Engineer: The target is dihydrolipoyl dehydrogenase from Wenzhouxiangella sp.: MAERIAGQHGHVNFDTIPFVIYTSPEVAWVGRTEQQLKEQGVKYKAGSFPFLANGRARALGDTTGMVKFIADAETDEILGVHMVGPMVSELISEAVVAMEFKASSEDIARICHAHPSLSESTKEAALAVDKRTLNF

The starting nanobody, numbered sequentially along its chain, is: EVQLQESGGGLVQAGGSLRLSCAASGSSISDYTPGWYRQAPGKQREVVAVIETNGDTYYVDSVKGRFTISRDNAKNTVYLQMNSLKPEDTAVYYCNVLRFSDGFYYEWGKGTLVTVSS

Predicted starting complex, target first:
């Protein structure tokens, strides 16, 4: 009720506010970290994909960094997305929109992404969530 | 907070091998995603290899099958085994670490020179 009073003209979801650092490479993220989830006792799964394996990043000659998805272990809801690399300040909005609608990592993984594109790293990182080995 | 020191560079003949080491101090490397990068004279720095926390490895095409990235969490060290070296592998090699924790952490080593003579 208090949140609805404050949000009648602008509802803000604090878990979906993106952050960007305009360094080289750029840094962007939304949602929670693995450390936060561990401290909160939330079971999660994670997947990542490096820009080194992305065709567009290779063509641009800028393959630093990766995309990482963190999802709820039981529901697959996206809990956080973390990015380092080329143009990630532009790529993070896909994750923000997905989380605002409470998408699963599988929802992102099954959606067509343009080829070749940097956003294919986002799709591949989402695909990797279910491929993550639990034994390090 | 974490400090990185590369070693193992030097002069080697084409076809030879070198093993680079990146020793970390100040924090455990097990919490990071390490990578090796290189910068050849007159070129931009490029990623060479990355090892993910789950153990998956990725390489730039020009080194696939010749280079192997690995880590030893007990020694707090990341390695790059470089076999079948070519003159085009001549560069300063840097290690780098990346962590997502209470925020973003990103740190570079100081570099080690590898020269491959023909």
């Amino acid at each position: 009720m208090a949140e609805r009073i404050a949000g009648q003209h602008g509802h803000v979801n604090f878990d979906t506010i993106p952050f960007v650092i305009y360094t080289s490479p750029e840094v962007a993220w939304v949602g929670r970290t693995e450390q936060q989830l561990k401290e909160q006792g939330v079971k999660y799964k994670a997947g990542s994909f490096p820009f080194l394996a992305n065709g567009r990043a290779r063509a641009l000659g800028d393959t630093t960094g990766m995309v990482k998805f963190i999802a709820d272990a039981e529901t697959d809801e996206i809990l956080g997305v973390h990015m380092v690399g080329p143009m990630v300040s532009e790529l993070i909005s896909e994750a923000v929109v997905a989380m605002e609608f409470k998408a699963s990592s599988e929802d992102i993984a099954r959606i067509c992404h343009a080829h070749p594109s940097l956003s294919e790293s986002t799709k591949e990182a989402a695909l990797a969530v279910d491929k993550r080995t639990l034994n390090f | 907070e974490v400090q990185l020191q590369e070693s193992g560079g030097g002069l080697v003949q084409a076809g030879g091998s070198l093993r680079l080491s990146c020793a970390a101090s100040g924090s455990s490397i097990s919490d990071y995603t390490p990578g090796w990068y290189r910068q050849a004279p007159g070129k931009q720095r490029e990623v060479v290899a990355v090892i993910e926390t789950n153990g998956d490895t990725y390489y730039v095409d020009s080194v696939k099958g010749r280079f192997t990235i690995s880590r030893d969490n007990a020694k707090n060290t990341v390695y790059l085994q470089m076999n079948s070296l070519k003159p085009e592998d001549t560069a300063v090699y840097y290690c780098n670490v990346l962590r997502f924790s209470d925020g973003f952490y990103y740190e570079w080593g100081k570099g080690t020179l590898v020269t491959v003579s023909s």

Analyst: Every structure here, and every verdict on whether binding rises, falls or holds, is computed rather than measured.

Engineer: The first step combines Y59F, L98R and F104Y. In the binder's CDR2, Y59 grazes target L52. In CDR3, L98 rests on target M66 and V84, and F104 on target V27 and V84. Does this set weaken binding?

Analyst: Yes, it is predicted to, so the starting design remains the incumbent. The variant has no reliable pose. Arginine may be a poor fit for the greasy patch under L98, but the replacements cannot be judged separately.

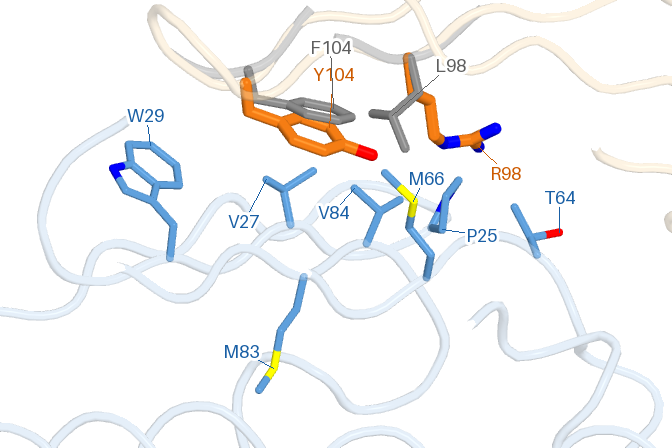
F104Y and L98R are overlaid on the earlier pose near target V27, M66 and V84, with old side chains gray, new ones orange and target residues blue. Each close-up shows one of several predicted models, with close polar atoms joined by dashes; the discussion ignores those that don't recur across predictions.

Engineer: The binder's T33, in CDR1, lies against target M66. Would ordering T33M give me a better binder than I have now?

Analyst: No, a worse binder is predicted. Its placement is uncertain, so I can only suggest that methionine is too long for the space threonine occupies.

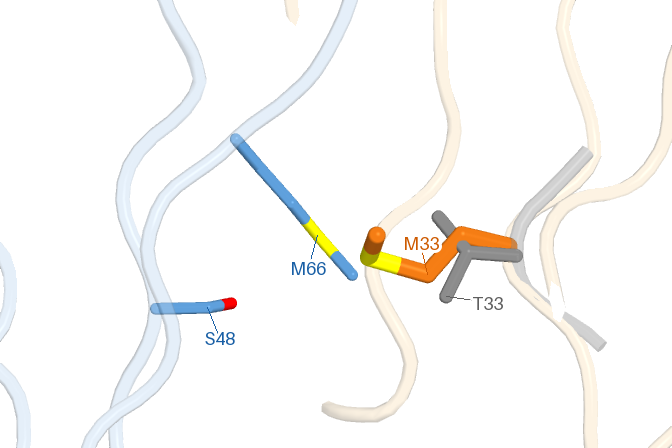
Binder T33M is overlaid on the earlier pose beside target S48 and M66.

Engineer: Binder E52 hydrogen-bonds to target S48, and N54, also in CDR2, brushes target R132. F104 still meets target V27 and V84. Do E52R, N54L and F104Y make this a better binder?

Analyst: No, a worse one in the prediction, with no dependable contacts to inspect. Reversing the charge at 52 or adding a hydroxyl near the target's valines could each be costly, and N54L cannot be excluded.

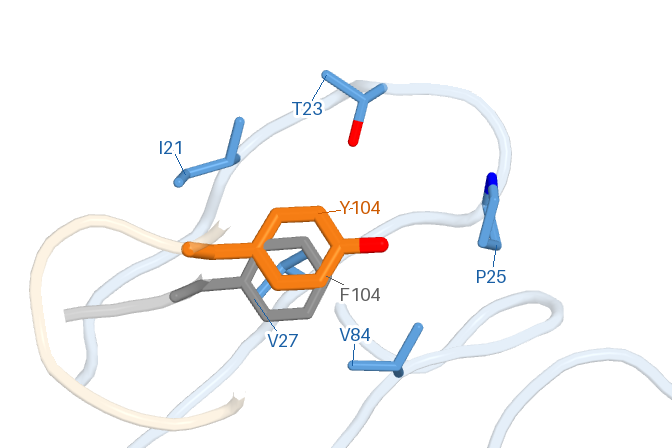
F104Y is shown with target I21, T23, P25, V27 and V84.

Engineer: Next come T33A, Y58R and S101W. Binder T33 touches target M66, Y58 in CDR2 covers target P50 and A53, and S101 in CDR3 has a backbone hydrogen bond with the target's own T33. In the computational model, does this set tighten or loosen the complex?

Analyst: It loosens the modelled complex, and no clear arrangement emerges. The set shrinks one side chain, puts charge by a nonpolar surface and adds bulk to the loop. Any of those might be responsible.

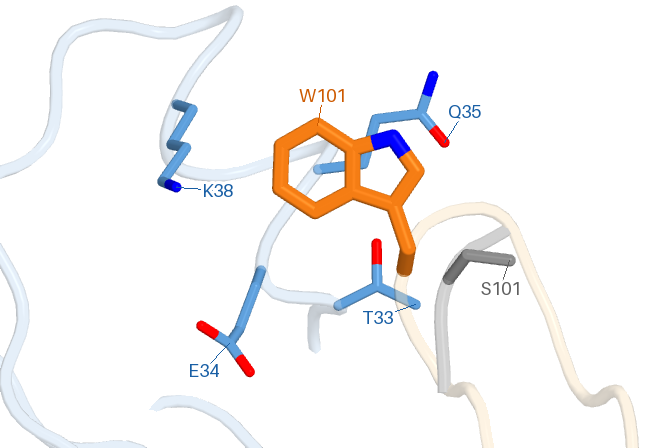
S101W is shown with target T33, E34, Q35 and K38.

Engineer: The binder's F100, in CDR3, nestles among target M66, K68, H82, M83 and V84. Is binding lost with F100H?

Analyst: Yes, predicted binding declines, and the binder cannot be placed with confidence. Histidine keeps a ring but is much more polar, which suggests that this largely hydrophobic site needs a nonpolar occupant.

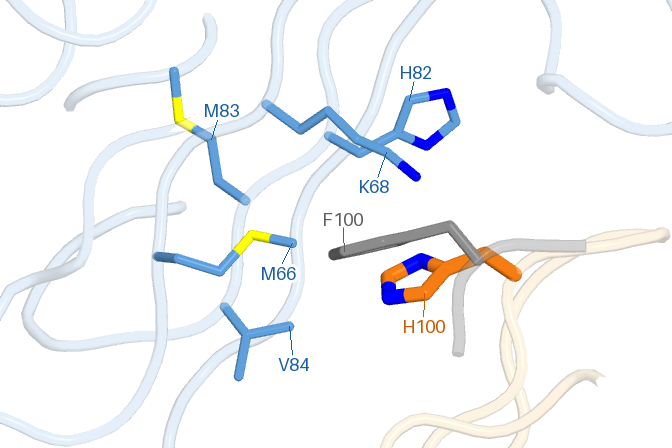
F100H is shown among target M66, K68, H82, M83 and V84.

Engineer: Within CDR2, V50 lightly touches target L52, N54 skims target R132, and Y58 sits on target P50 and A53. Do V50F, N54S and Y58E weaken binding?

Analyst: Yes, they do in the model, which leaves the pose unresolved. A carboxylate would give up water for little return against proline and alanine, and phenylalanine might crowd position 50. This step isolates neither effect.

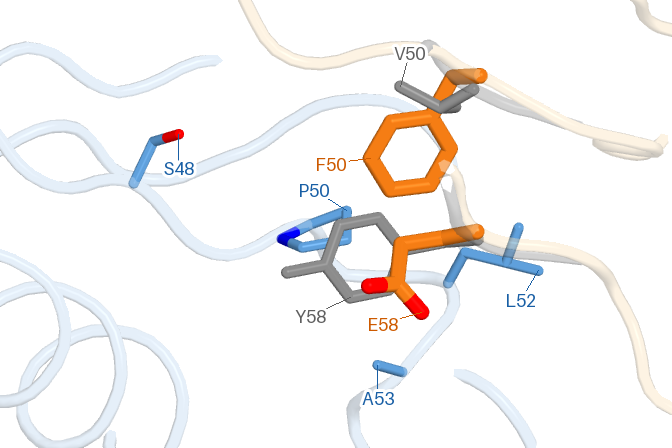
Y58E and V50F are overlaid on the earlier pose near target P50, L52 and A53.

Engineer: Suppose only that tyrosine over target P50 and A53 changes. Would ordering Y58V give me a better binder than the incumbent?

Analyst: No, expect a worse binder, again without a trustworthy pose. Valine is nonpolar, so hydrophobicity alone seems insufficient. Aromatic rings stack well on proline, and valine, like the arginine and glutamate tried earlier, lacks that ring.

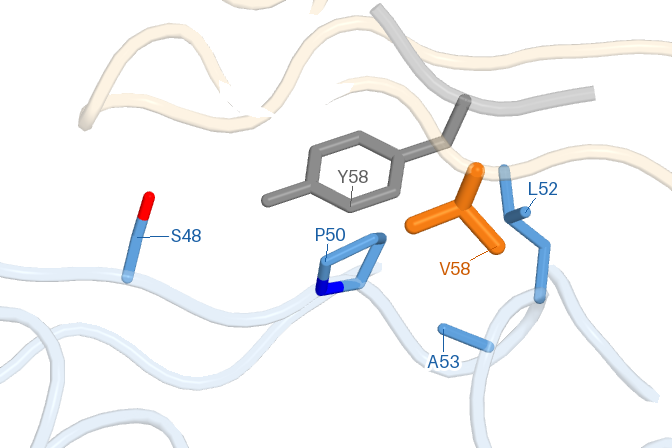
Y58V is shown with target S48, P50, L52 and A53.

Engineer: Now take E52Y, L98Y and F104L. Binder E52 bonds to target S48, L98 contacts target M66 and V84, and F104 contacts target V27 and V84. Does the combination make a better binder?

Analyst: No, it is computed to be a worse one, and its contacts are uncertain. The tyrosines may be too bulky, or leucine may cover too little of the surface beneath F104.

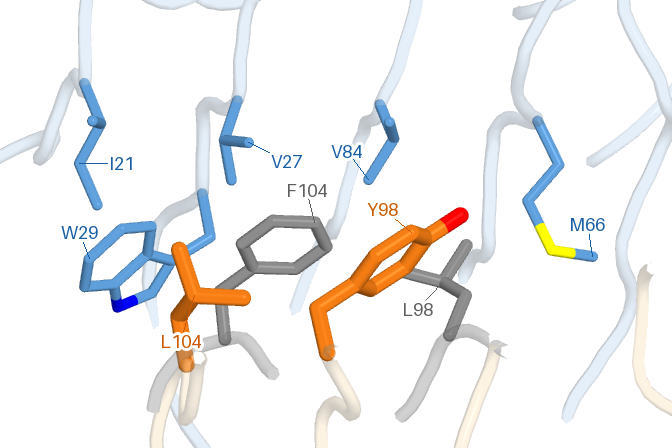
F104L and L98Y are shown with target I21, V27, W29, M66 and V84.

Engineer: E52H changes only the binder's hydrogen-bond partner for target S48. In the model, does it tighten or loosen the complex?

Analyst: It loosens the modelled complex. With no settled pose, I cannot tell whether the bond survives. A rigid ring may fit poorly here, which would be consistent with the step containing E52Y.

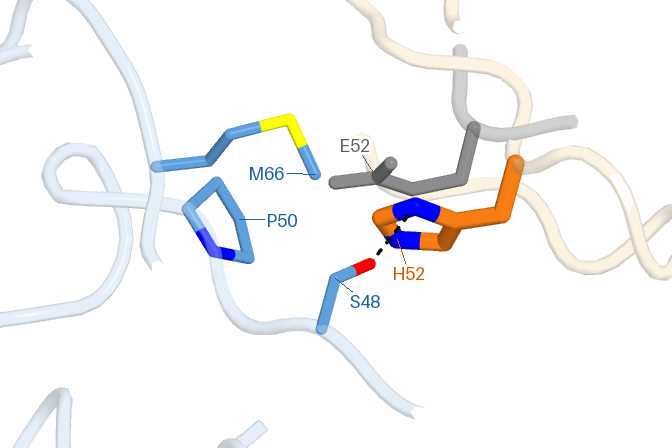
E52H is shown beside target S48, P50 and M66.

Engineer: E52D shortens that same glutamate facing target S48 and keeps its charge. Is binding lost?

Analyst: No, predicted binding is preserved at about the same level. D52 still hydrogen-bonds to target S48 and also touches target M66, while binder T53 gains contact with target K68. The shorter acid appears to do much the same job, and the starting design stays the incumbent.

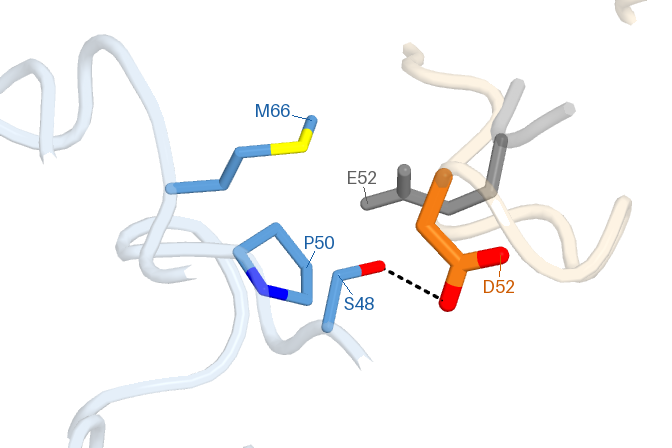
E52D is shown beside target S48, P50 and M66.

Engineer: Binder S101 makes that backbone hydrogen bond with target T33. Does S101G weaken binding?

Analyst: No, it strengthens predicted binding, and this variant becomes the incumbent. G101 loses the bond and only grazes target T33, so the contacts do not explain the gain. Glycine's backbone freedom might help this version of the loop settle.

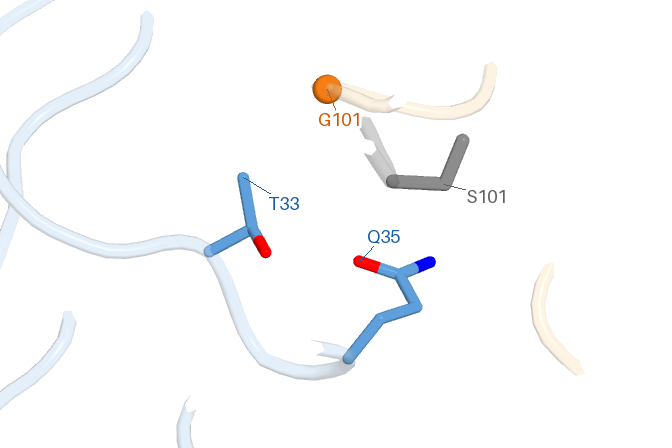
S101G is shown with target T33 and Q35.

Engineer: With G101 in place, consider binder F100 again, surrounded by target M66, K68, H82, M83 and V84. Would ordering F100M give me a better binder than I have now?

Analyst: Yes, a better binder is predicted, and the replacement is kept. M100 retains those neighbours, reaches target V67 and makes a backbone hydrogen bond with target K68. Binder G101 now bonds backbone to backbone with target E34, and binder D102 meets target Q35. Unlike histidine, methionine keeps the site nonpolar, and shedding the ring may let the loop seat better.

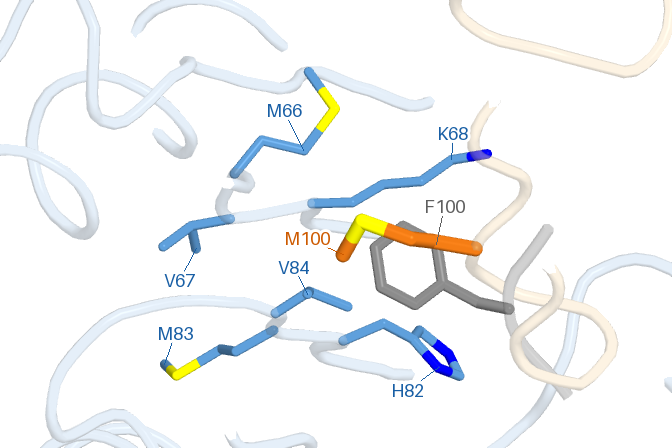
F100M is shown among target M66, V67, K68, H82, M83 and V84.

Engineer: Binder Y59 has only glancing contact with target L52 and R58, D102 leans on target Q35, and G103 has no consistent partner. Do Y59R, D102N and G103Y make this a better binder?

Analyst: No, a far worse one by prediction, with no reliable pose, so the incumbent stands. Arginine could repel target R58, while losing the charge at 102 or the glycine at 103 could disturb CDR3. Their shares are unknown.

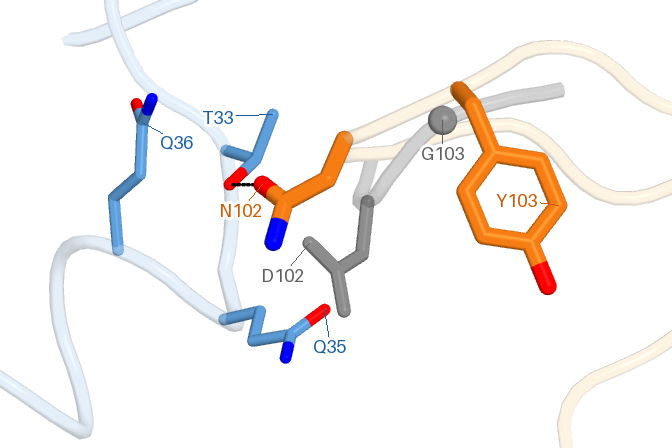
D102N and G103Y are shown with target T33, Q35 and Q36.

Engineer: Binder Y106, in CDR3, makes no lasting contact with the target. In the model, does Y106K tighten or loosen the complex?

Analyst: It loosens the modelled complex and is dropped. K106 merely brushes target P25, which does not account for the decline. Perhaps the tyrosine supports the shape of its own loop.

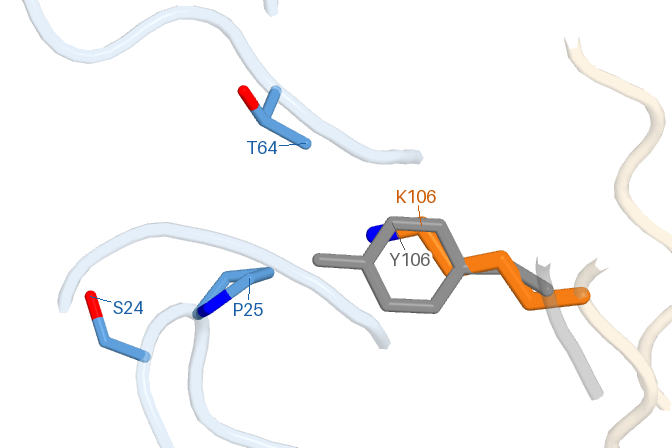
Y106K is shown with target S24, P25 and T64.

Engineer: In the incumbent, E52 hydrogen-bonds to target S48 and lies against both it and target M66. Is binding lost with E52M?

Analyst: No, it's gained in the prediction, giving a new incumbent. M52 gives up the hydrogen bond and lies along target S48, F49 and P50. A flexible nonpolar chain probably follows this surface better than histidine's ring, and costs less to bury than either acid.

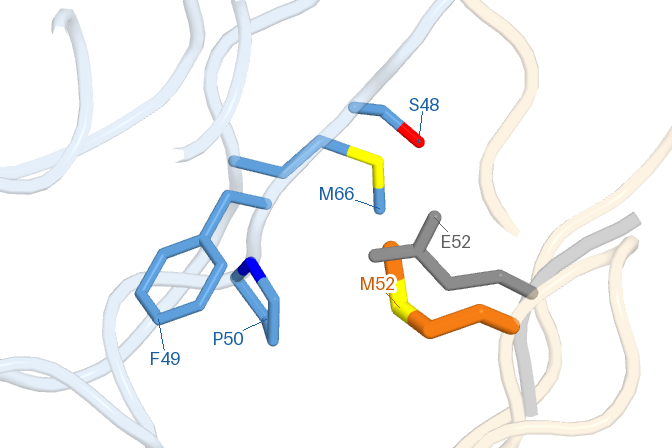
E52M is shown with target S48, F49, P50 and M66.

Engineer: Binder G101 currently pairs its backbone with that of target E34. Does restoring serine with G101S weaken binding?

Analyst: No, predicted binding looks unaffected, and the incumbent keeps glycine. S101 touches target E34 and bonds backbone to backbone with both it and target Q35, while binder M52 gains target M66. However, binder T53 loses a hydrogen bond to target R132, M100 loses target V67, and D102 loses target E34. These shifts may cancel, and glycine's earlier advantage seems to depend on the surrounding sequence.

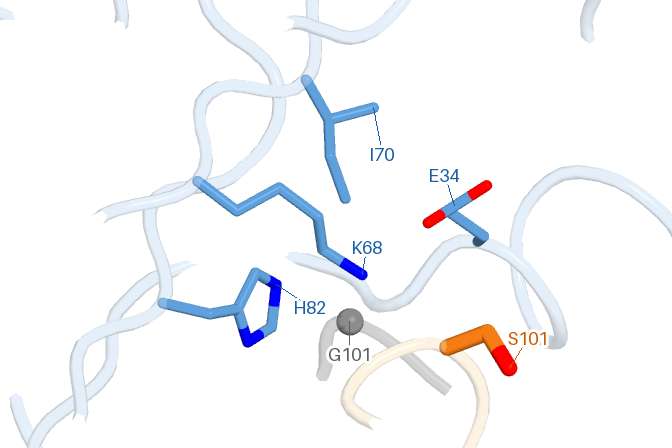
G101S is shown with target E34, K68, I70 and H82.

Engineer: Consider L98I, M100I and F104W in CDR3. L98 now touches target M66. M100 contacts target M66, V67, K68, H82, M83 and V84, with its backbone bond to K68. F104 meets target V27, W29, H82 and V84. Would ordering this set give me a better binder?

Analyst: Yes, a better binder is expected, and all three are kept. I98 touches target M66 and V84. I100 holds methionine's contacts except for target V67 and the backbone bond, and W104 spans target I21, V27 and W29. Binder Y106 gains hydrogen bonds to target T23 and the backbone of target P25. Binder M52 picks up target M66, while T53 loses its bond to target R132. The hydrophobic side chains may fit better as a group, but none can take the credit alone.

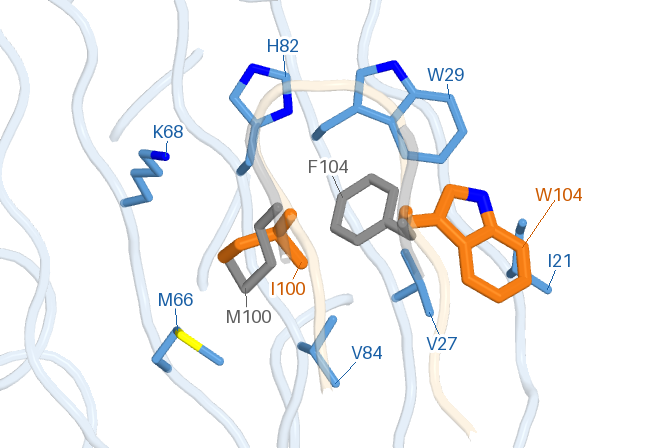
M100I and F104W are shown with target I21, V27, W29, M66, K68, H82 and V84.

Engineer: Which design comes out best overall?

Analyst: The one carrying E52M, L98I, F100I, S101G and F104W. It is predicted to bind far better than the start, with a confidently modelled interface: EVQLQESGGGLVQAGGSLRLSCAASGSSISDYTPGWYRQAPGKQREVVAVIMTNGDTYYVDSVKGRFTISRDNAKNTVYLQMNSLKPEDTAVYYCNVIRIGDGWYYEWGKGTLVTVSS

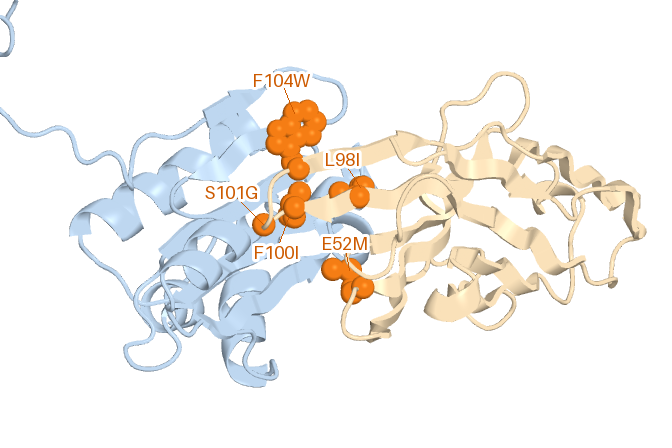
The whole final complex is shown with the target pale blue, the binder pale orange and side chains that differ from the start as orange spheres.

Engineer: What does this target want from a binder?

Analyst: The predictions favor a hydrophobic CDR3 centre: aliphatic side chains at 98 and 100 against target M66 and V84, and a large aromatic at 104 over target I21, V27 and W29. The two isoleucines and the tryptophan are supported only as a set. In CDR2, they favor flexible, nonpolar methionine at 52 and tyrosine at 58 around target P50, with a small threonine kept at 33 in CDR1.

Polar contacts border that centre. Glycine or serine at 101 pairs with the backbone of target E34, binder D102 bonds to the backbone of target Q35, and binder Y106 bonds to target T23 and P25. Framework D61 forms a salt bridge with target R58, though no step tests it.

The predictions argue against histidine at binder 52 or 100, methionine at 33, valine at 58 and lysine at 106. Charge at 58 or 98 also looks risky, as does the set Y59R, D102N and G103Y, although that evidence comes only from combined replacements.